# Nanobody variants against an archaeal short-chain dehydrogenase

The target was a short-chain dehydrogenase from Archaea, possibly just one domain of it.

Target sequence: MKDKVCIVTGSNSGIGNETALALSNLGAKVVMVVRNKERGEKALSEIIKKTGNHNAVLMICDLSSFNSIRR

Starting nanobody, numbered sequentially like the target: QVQLQESGGGLVQAGGSLRLSCATSTHILSLKAVAWFRQAPGKEREFVAVLLPNFGVTDYANSVKNRFTISRDNAKNTVYLQMNSLKPEDTAVYYCAASNSNIVTPDRESYANWGQGTQVTVSS

The predicted pose of the binder on its target:
Amino acid sequence: MKDKVCIVTGSNSGIGNETALALSNLGAKVVMVVRNKERGEKALSEIIKKTGNHNAVLMICDLSSFNSIRR
Amino acid sequence: QVQLQESGGGLVQAGGSLRLSCATSTHILSLKAVAWFRQAPGKEREFVAVLLPNFGVTDYANSVKNRFTISRDNAKNTVYLQMNSLKPEDTAVYYCAASNSNIVTPDRESYANWGQGTQVTVSS
Repeated sequence: MKDKVCIVTGSNSGIGNETALALSNLGAKVVMVVRNKERGEKALSEIIKKTGNHNAVLMICDLSSFNSIRR
Repeated sequence: QVQLQESGGGLVQAGGSLRLSCATSTHILSLKAVAWFRQAPGKEREFVAVLLPNFGVTDYANSVKNRFTISRDNAKNTVYLQMNSLKPEDTAVYYCAASNSNIVTPDRESYANWGQGTQVTVSS
């Protein structure tokens, strides 16, 4: 997982948050894509706190318009 | 502080293409986000596109999706905006912006560093 870029949508929800946490623990570069800033900031803060991985980034956007690099 | 300089603006006919450049004073991979915004006369500055250099992730405003492409050349410390199928409504001053925050939004307040802008004019 190290150096892999992983995009997690809905990551301020229970399942999405746990996916982002697991990938962060494996050393992935995680982008959390959410619509709600406040819930997203809380989720990002918890992931950094629990993993120590400061390479996670929160992106606030309309999920229907988001494009990701697949590889 | 990172310095940003836009270039490549000009006059182009509707349906045409133009590529903007944003030269950065630091290595692109040291930036969390590089974005393009634009401001038409009498309007507020609005989000166009963003690139997260370390992630290779991009996003676009709905109004430019499928017509504009943000990209970069890490060796030249330059971010590009390729603008295809241009419309008169795309006429604006285009600004490059950068942020080192781990929270990336389409709001201009998320960006601490700005270029001076380059004019794009699309004639009918």

Every structure and outcome here came from computational prediction, and none was measured in an assay.

## p.Leu52Ile, p.Val57Pro and p.Ile103Met

This variant scored below the starting nanobody. In the parent sequence, binder Leu52 and Val57 in CDR2 shared a hydrophobic patch around target Met59, while Ile103 in CDR3 lay against target Glu41 and Leu58. Proline may have distorted CDR2, but no reliable pose emerged to test that idea.

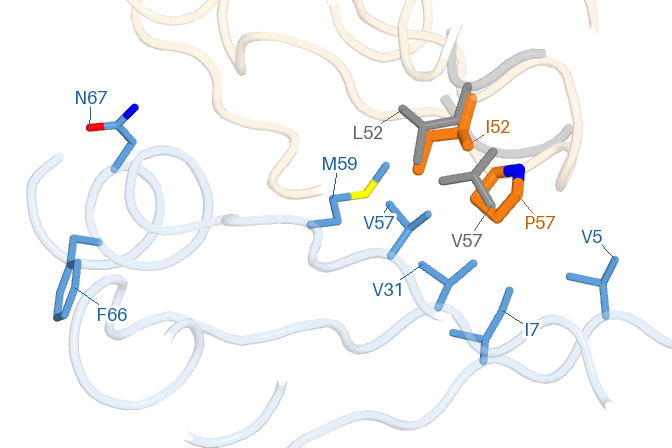
Binder p.Val57Pro and p.Leu52Ile near target Ile7, Val31, Met59 and Phe66, with old side chains gray, new ones orange and target residues blue. In every panel, a dashed line is a polar contact in that particular model; some don't hold up in repeat predictions, and the text doesn't count them.

## p.Asn54Glu, p.Asn102Ile and p.Thr105Gln

These changes were computed to be neutral, and the parent sequence stayed. As the pose shifted, binder Glu54 lost the backbone hydrogen bond to target Lys29. Binder Ile102 traded a bond to target Ala56 for nonpolar contact with Leu44 and Val57, and binder Gln105 hydrogen-bonded to target Lys37. Gains and losses may have cancelled.

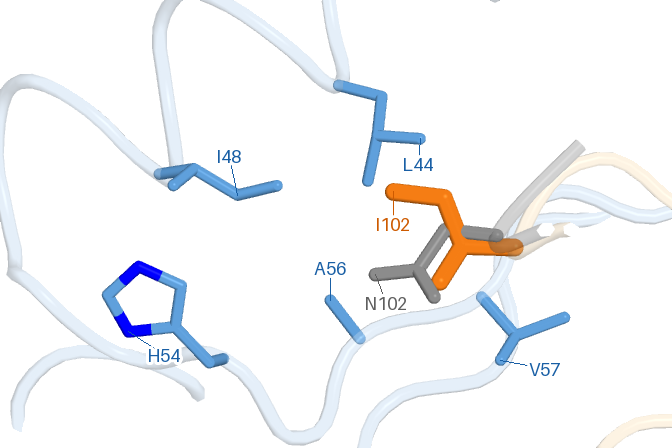
Binder p.Asn102Ile near target Leu44, Ala56 and Val57.

## p.Leu52Asp, p.Phe55Tyr and p.Asn102Arg

The result was a large predicted loss, with no dependable pose. Binder Leu52 had touched target Val31 and Met59, and binder Phe55 had covered target Val5, Lys29, Val31, Asn55 and Val57. Burying aspartate among nonpolar groups is usually costly, though its share of this loss was unknown.

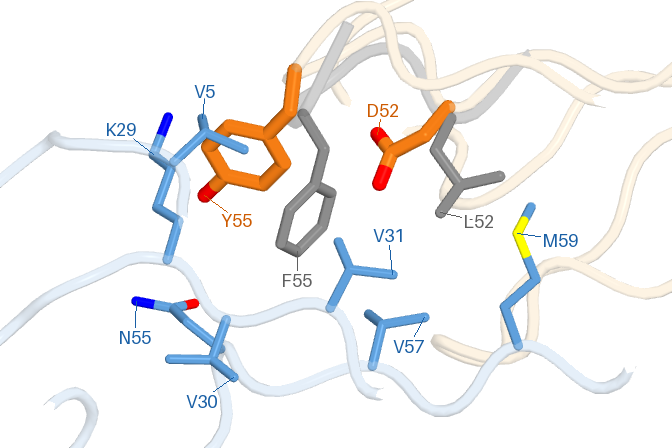
Binder p.Phe55Tyr and p.Leu52Asp, overlaid on the parent pose, near target Val5, Val31 and Met59.

## p.Leu52His, p.Asn54Tyr and p.Ile103Val

This combination underperformed in silico and could not be placed with confidence. Histidine put a polar ring where binder Leu52 had met target Val31 and Met59, a plausible liability that could not be separated from the other changes.

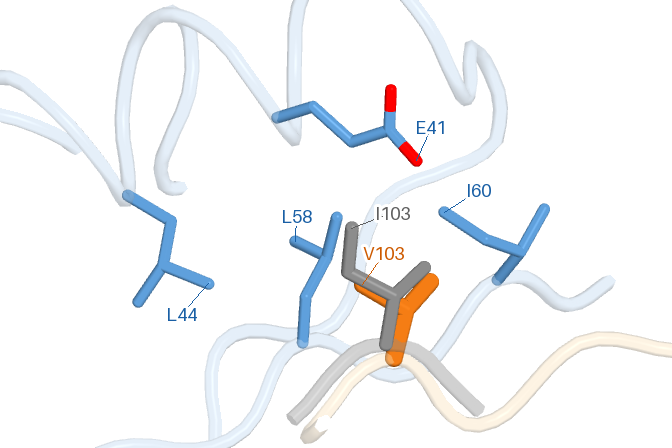
Binder p.Ile103Val near target Glu41, Leu58 and Ile60.

## p.Gly56Ser

Alone, p.Gly56Ser scored level with the parent sequence and was not kept. Binder Gly56 had only grazed target Ile69, and serine made fuller contact without evident benefit.

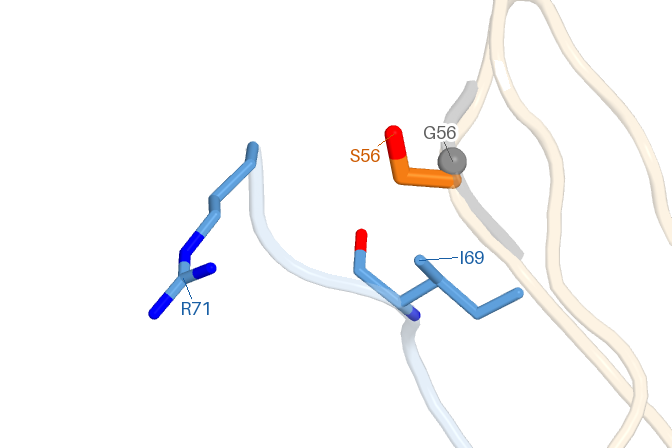
Binder p.Gly56Ser near target Ile69 and Arg71.

## p.Asn54Phe, p.Val57Asn and p.Asn102Phe

These changes were computed to be unfavorable, and the pose was uncertain. Binder Val57 had nestled against target Ile7, Met59 and Phe66, where an amide would probably lack polar partners. Phenylalanine also removed the side-chain hydrogen bonding available at binder position 102.

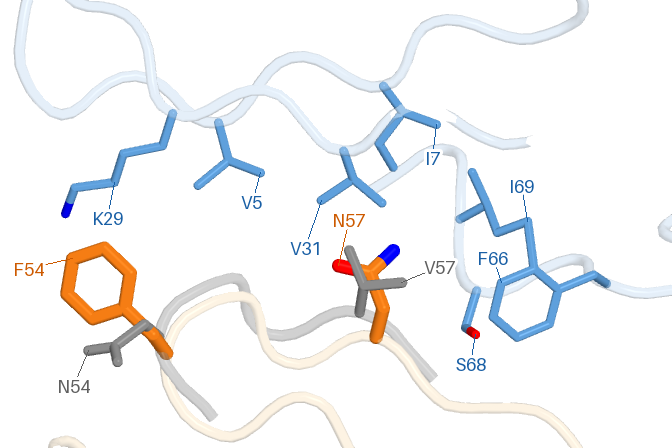
Binder p.Val57Asn and p.Asn54Phe near target Ile7, Lys29 and Phe66.

## p.Asn54Glu

By itself, p.Asn54Glu made no appreciable predicted difference and was set aside. Binder Glu54 rested against target Lys29, replacing the earlier backbone hydrogen bond. Opposite charges were neighbors, but no salt bridge appeared.

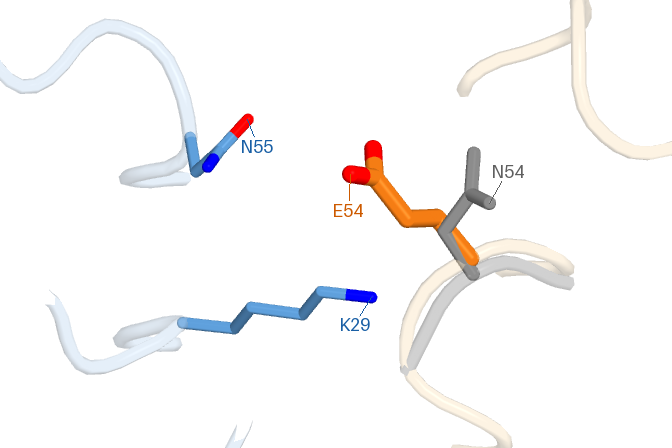
Binder p.Asn54Glu near target Lys29 and Asn55.

## p.Asp59Ser, p.Val104Ile and p.Pro106Met

This variant outperformed the start in silico and became the parent sequence. Binder Asp59 had sat against nonpolar target Met59, whereas Ser59 hydrogen-bonded to target Ser65. Binder Ile104 kept the backbone pairing with target Leu58 and Ile60, and binder Met106 reached target Met59 and Cys61, where proline had only brushed Ile60.

Binder Thr58 and Tyr60 also gained backbone bonds to target Asn67 and Ser65, respectively, although some contacts elsewhere disappeared. Removing a poorly placed charge and extending backbone pairing may both have helped.

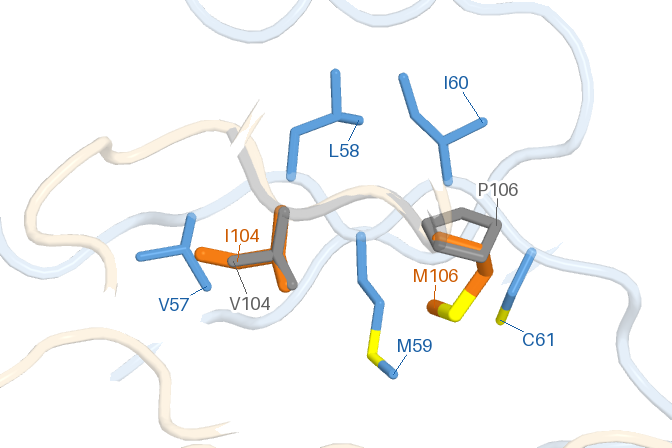
Binder p.Val104Ile and p.Pro106Met near target Leu58, Met59, Ile60 and Cys61.

## p.Thr58Met, p.Asn102Leu and p.Ile103Val

Together these gave a predicted gain, and all were carried forward. Binder Met58 paired with the backbone of target Arg70 instead of Asn67 and touched Arg71. Binder Leu102 retained the backbone pairing with target Leu58, while the smaller binder Val103 added contact with target Ile60. CDR2 contacts were both made and broken, leaving the source of the gain unclear.

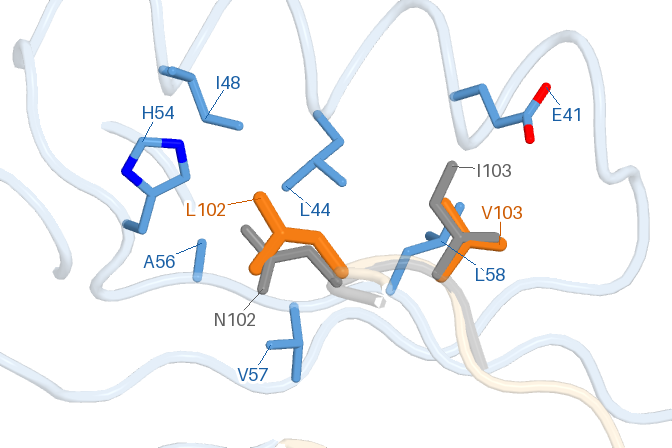
Binder p.Asn102Leu and p.Ile103Val near target Glu41, Leu44, Val57 and Leu58.

## p.Phe55Leu, p.Leu102Phe and p.Ile104Val

This variant scored far below the parent sequence. Binder Leu55 held target Lys29 and Val57 but no longer reached Val5, Val30, Val31 or Asn55, and binder Val104 lost touch with target Val57. CDR3 backbone pairing survived, suggesting that it could not make up for poorer side-chain fit.

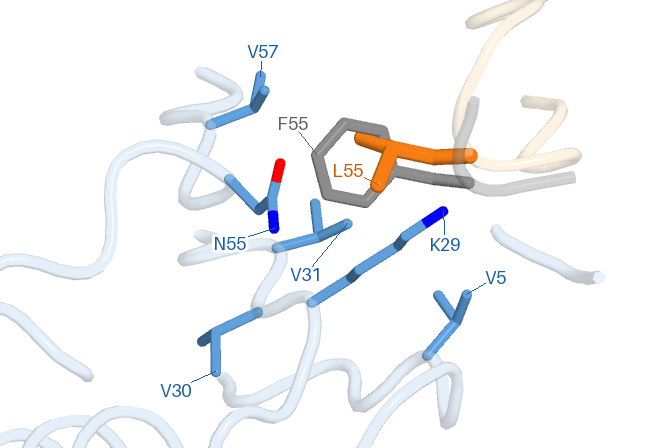
Binder p.Phe55Leu near target Val5, Lys29, Val31 and Val57.

## p.Leu52Tyr, p.Ser59Asp and p.Leu102Phe

A large predicted loss followed, without a trustworthy pose. Binder Ser59 had been hydrogen-bonding to target Ser68. Restoring its negative charge could have hurt, as could crowding from rings in place of binder Leu52 and Leu102.

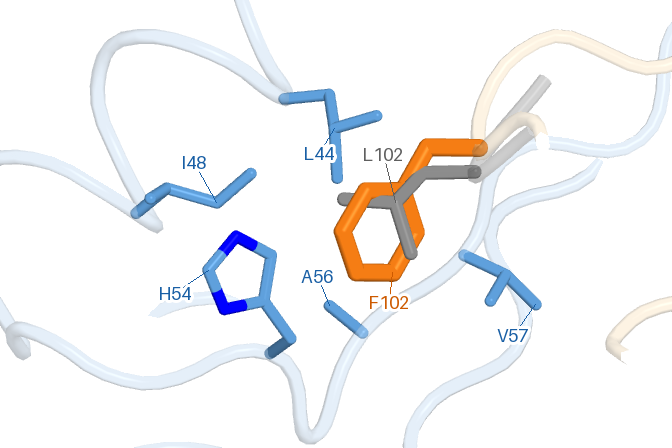
Binder p.Leu102Phe, overlaid on the parent pose, near target Leu44, Ile48 and His54.

## p.Ser59Asn

The p.Ser59Asn variant scored about even with the parent sequence, which was retained. Binder Asn59 exchanged the bond to target Ser68 for one to the backbone of Asn67 and touched target Met59 and Phe66. Neighboring backbone bonds were lost, perhaps offsetting the new contacts.

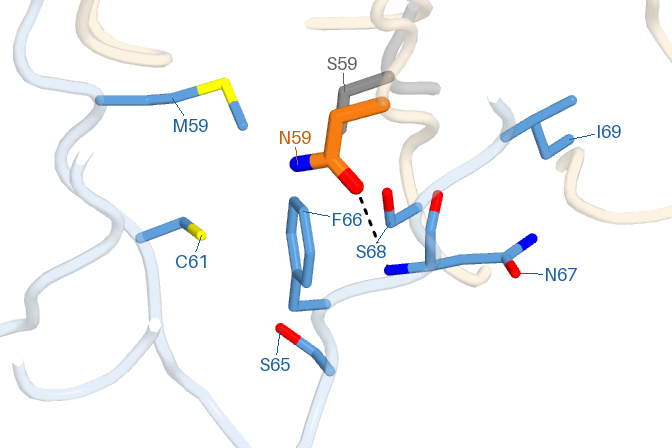
Binder p.Ser59Asn near target Met59, Phe66, Asn67 and Ser68.

## p.Phe55Arg

On its own, p.Phe55Arg was computed to be favorable and entered the parent sequence. Like phenylalanine, binder Arg55 lay across target Val5, Lys29, Val31 and Val57, but it also hydrogen-bonded to the backbone of target Val30 and Asn55. Its long stem probably preserved the nonpolar contact while its tip satisfied backbone carbonyls. Nearby, binder Asn54 gained a hydrogen bond to target Lys29, and binder Lys32 in CDR1 met target Val57.

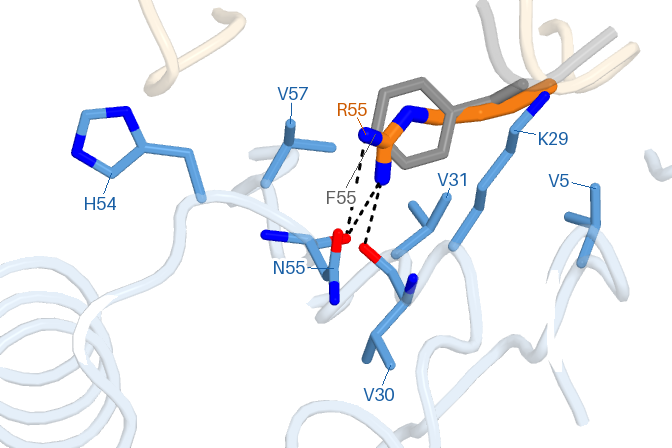
Binder p.Phe55Arg near target Val5, Lys29, Val30, Val31, Asn55 and Val57.

## p.Gly56Asn, p.Ser59Arg and p.Leu102Phe

This set underperformed badly in silico and yielded no credible pose. Binder Gly56 had paired with the backbone of target Ile69, binder Ser59 had bonded to target Ser65, and binder Leu102 had touched target His54. Every replacement was larger, so crowding was a possible cause.

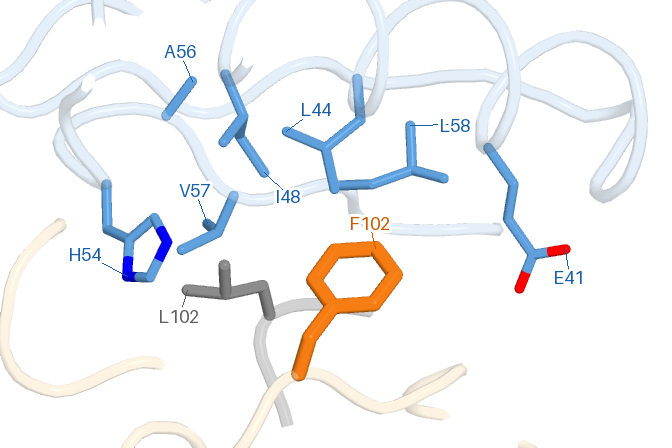
Binder p.Leu102Phe, overlaid on the parent pose, near target Leu44, His54 and Leu58.

## p.Leu102Ser

The single change p.Leu102Ser produced a large predicted loss. Binder Ser102 still paired with the backbone of target Leu58 but lost contact with His54. Binder Lys32 also left target Val57, and binder Arg55 lost its bond to target Val30. Asparagine and isoleucine had been workable here in earlier backgrounds, so serine may simply have been too small to support the surrounding interface.

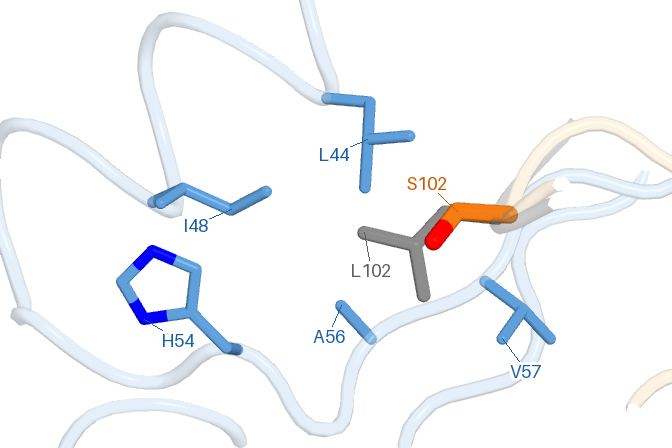
Binder p.Leu102Ser near target Leu44, His54 and Val57.

## p.Arg55Asp, p.Gly56Gln and p.Met58Leu

These changes were computed to be strongly unfavorable, with the pose left unresolved. Aspartate has neither the reach nor the hydrogen-bond donors that binder Arg55 had offered target Val30 and Asn55. The other changes may have disturbed backbone pairing with target Ile69 and Asn67.

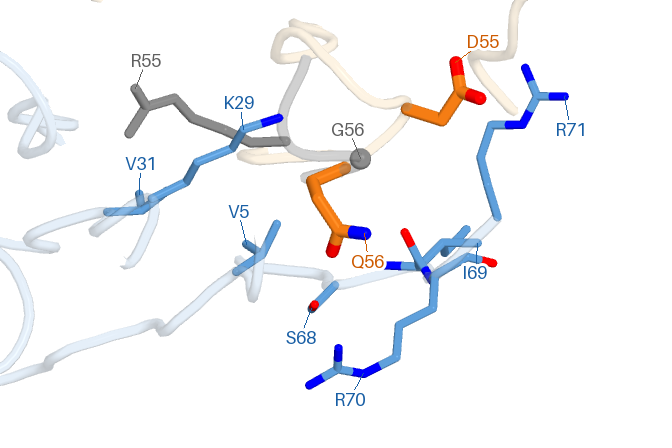
Binder p.Arg55Asp and p.Gly56Gln, overlaid on the parent pose, near target Lys29, Val31 and Ile69.

## p.Leu52Lys, p.Ser59Phe and p.Leu102Phe

This variant scored well below the parent sequence and had no reliable placement. Lysine introduced charge where binder Leu52 had met target Val31 and Met59, and phenylalanine removed the binder Ser59 hydroxyl near target Ser65. Either could have contributed, alongside the ring at binder position 102.

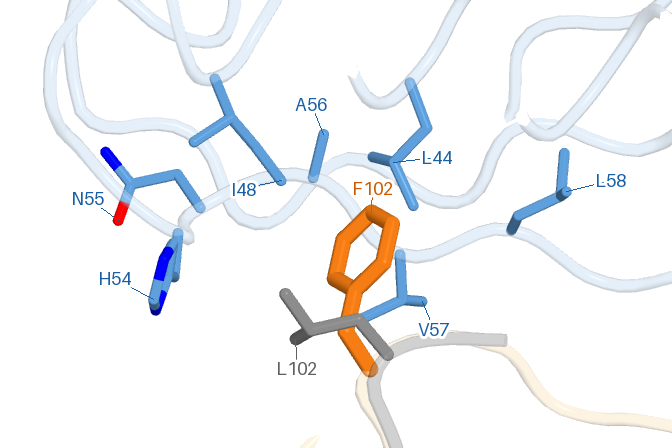
Binder p.Leu102Phe, overlaid on the parent pose, near target Ile48, His54 and Val57.

## What the target wants from a binder

The best design carried p.Phe55Arg, p.Thr58Met, p.Asp59Ser, p.Asn102Leu, p.Ile103Val, p.Val104Ile and p.Pro106Met. It scored far above the start, with a confidently predicted interface.

Final sequence: QVQLQESGGGLVQAGGSLRLSCATSTHILSLKAVAWFRQAPGKEREFVAVLLPNRGVMSYANSVKNRFTISRDNAKNTVYLQMNSLKPEDTAVYYCAASNSLVITMDRESYANWGQGTQVTVSS

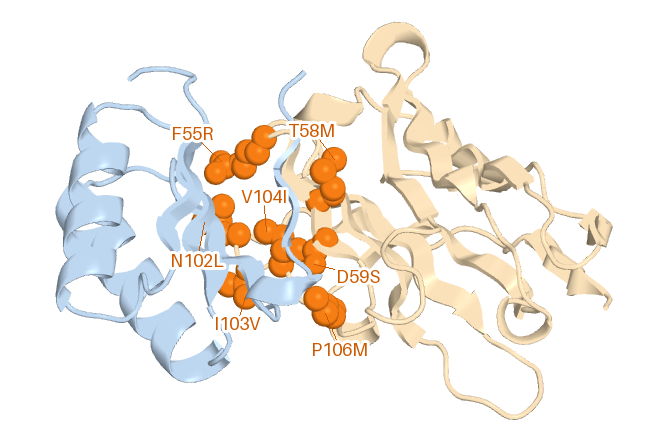
The final complex, with the target pale blue, the binder pale orange and side chains differing from the start shown as orange spheres.

The predictions favored backbone pairing along the target's strands: binder Leu102 and Ile104 with target Leu58 and Ile60, and binder Gly56 and Met58 with target Ile69 and Asn67. Aliphatic binder Leu52 and Val57 covered the patch formed by target Ile7, Val31, Met59 and Phe66, while binder Val103 and Met106 added contact with target Leu58 and Cys61, respectively.

The clearest preferences, each isolated by a single change, were arginine over phenylalanine at binder position 55 and leucine over serine at 102. These suggested a long hydrogen-bond donor at the former and a medium-sized side chain at the latter. A small, uncharged polar residue suited binder position 59, while the changes tested alone at 54 and 56 made little difference.

The predictions argued against serine at binder position 102. They also cautioned against replacing binder Leu52 or Val57, shortening the side chain at 55, adding charge or a ring at 59, and placing phenylalanine at 102, although those changes were only tested in combinations.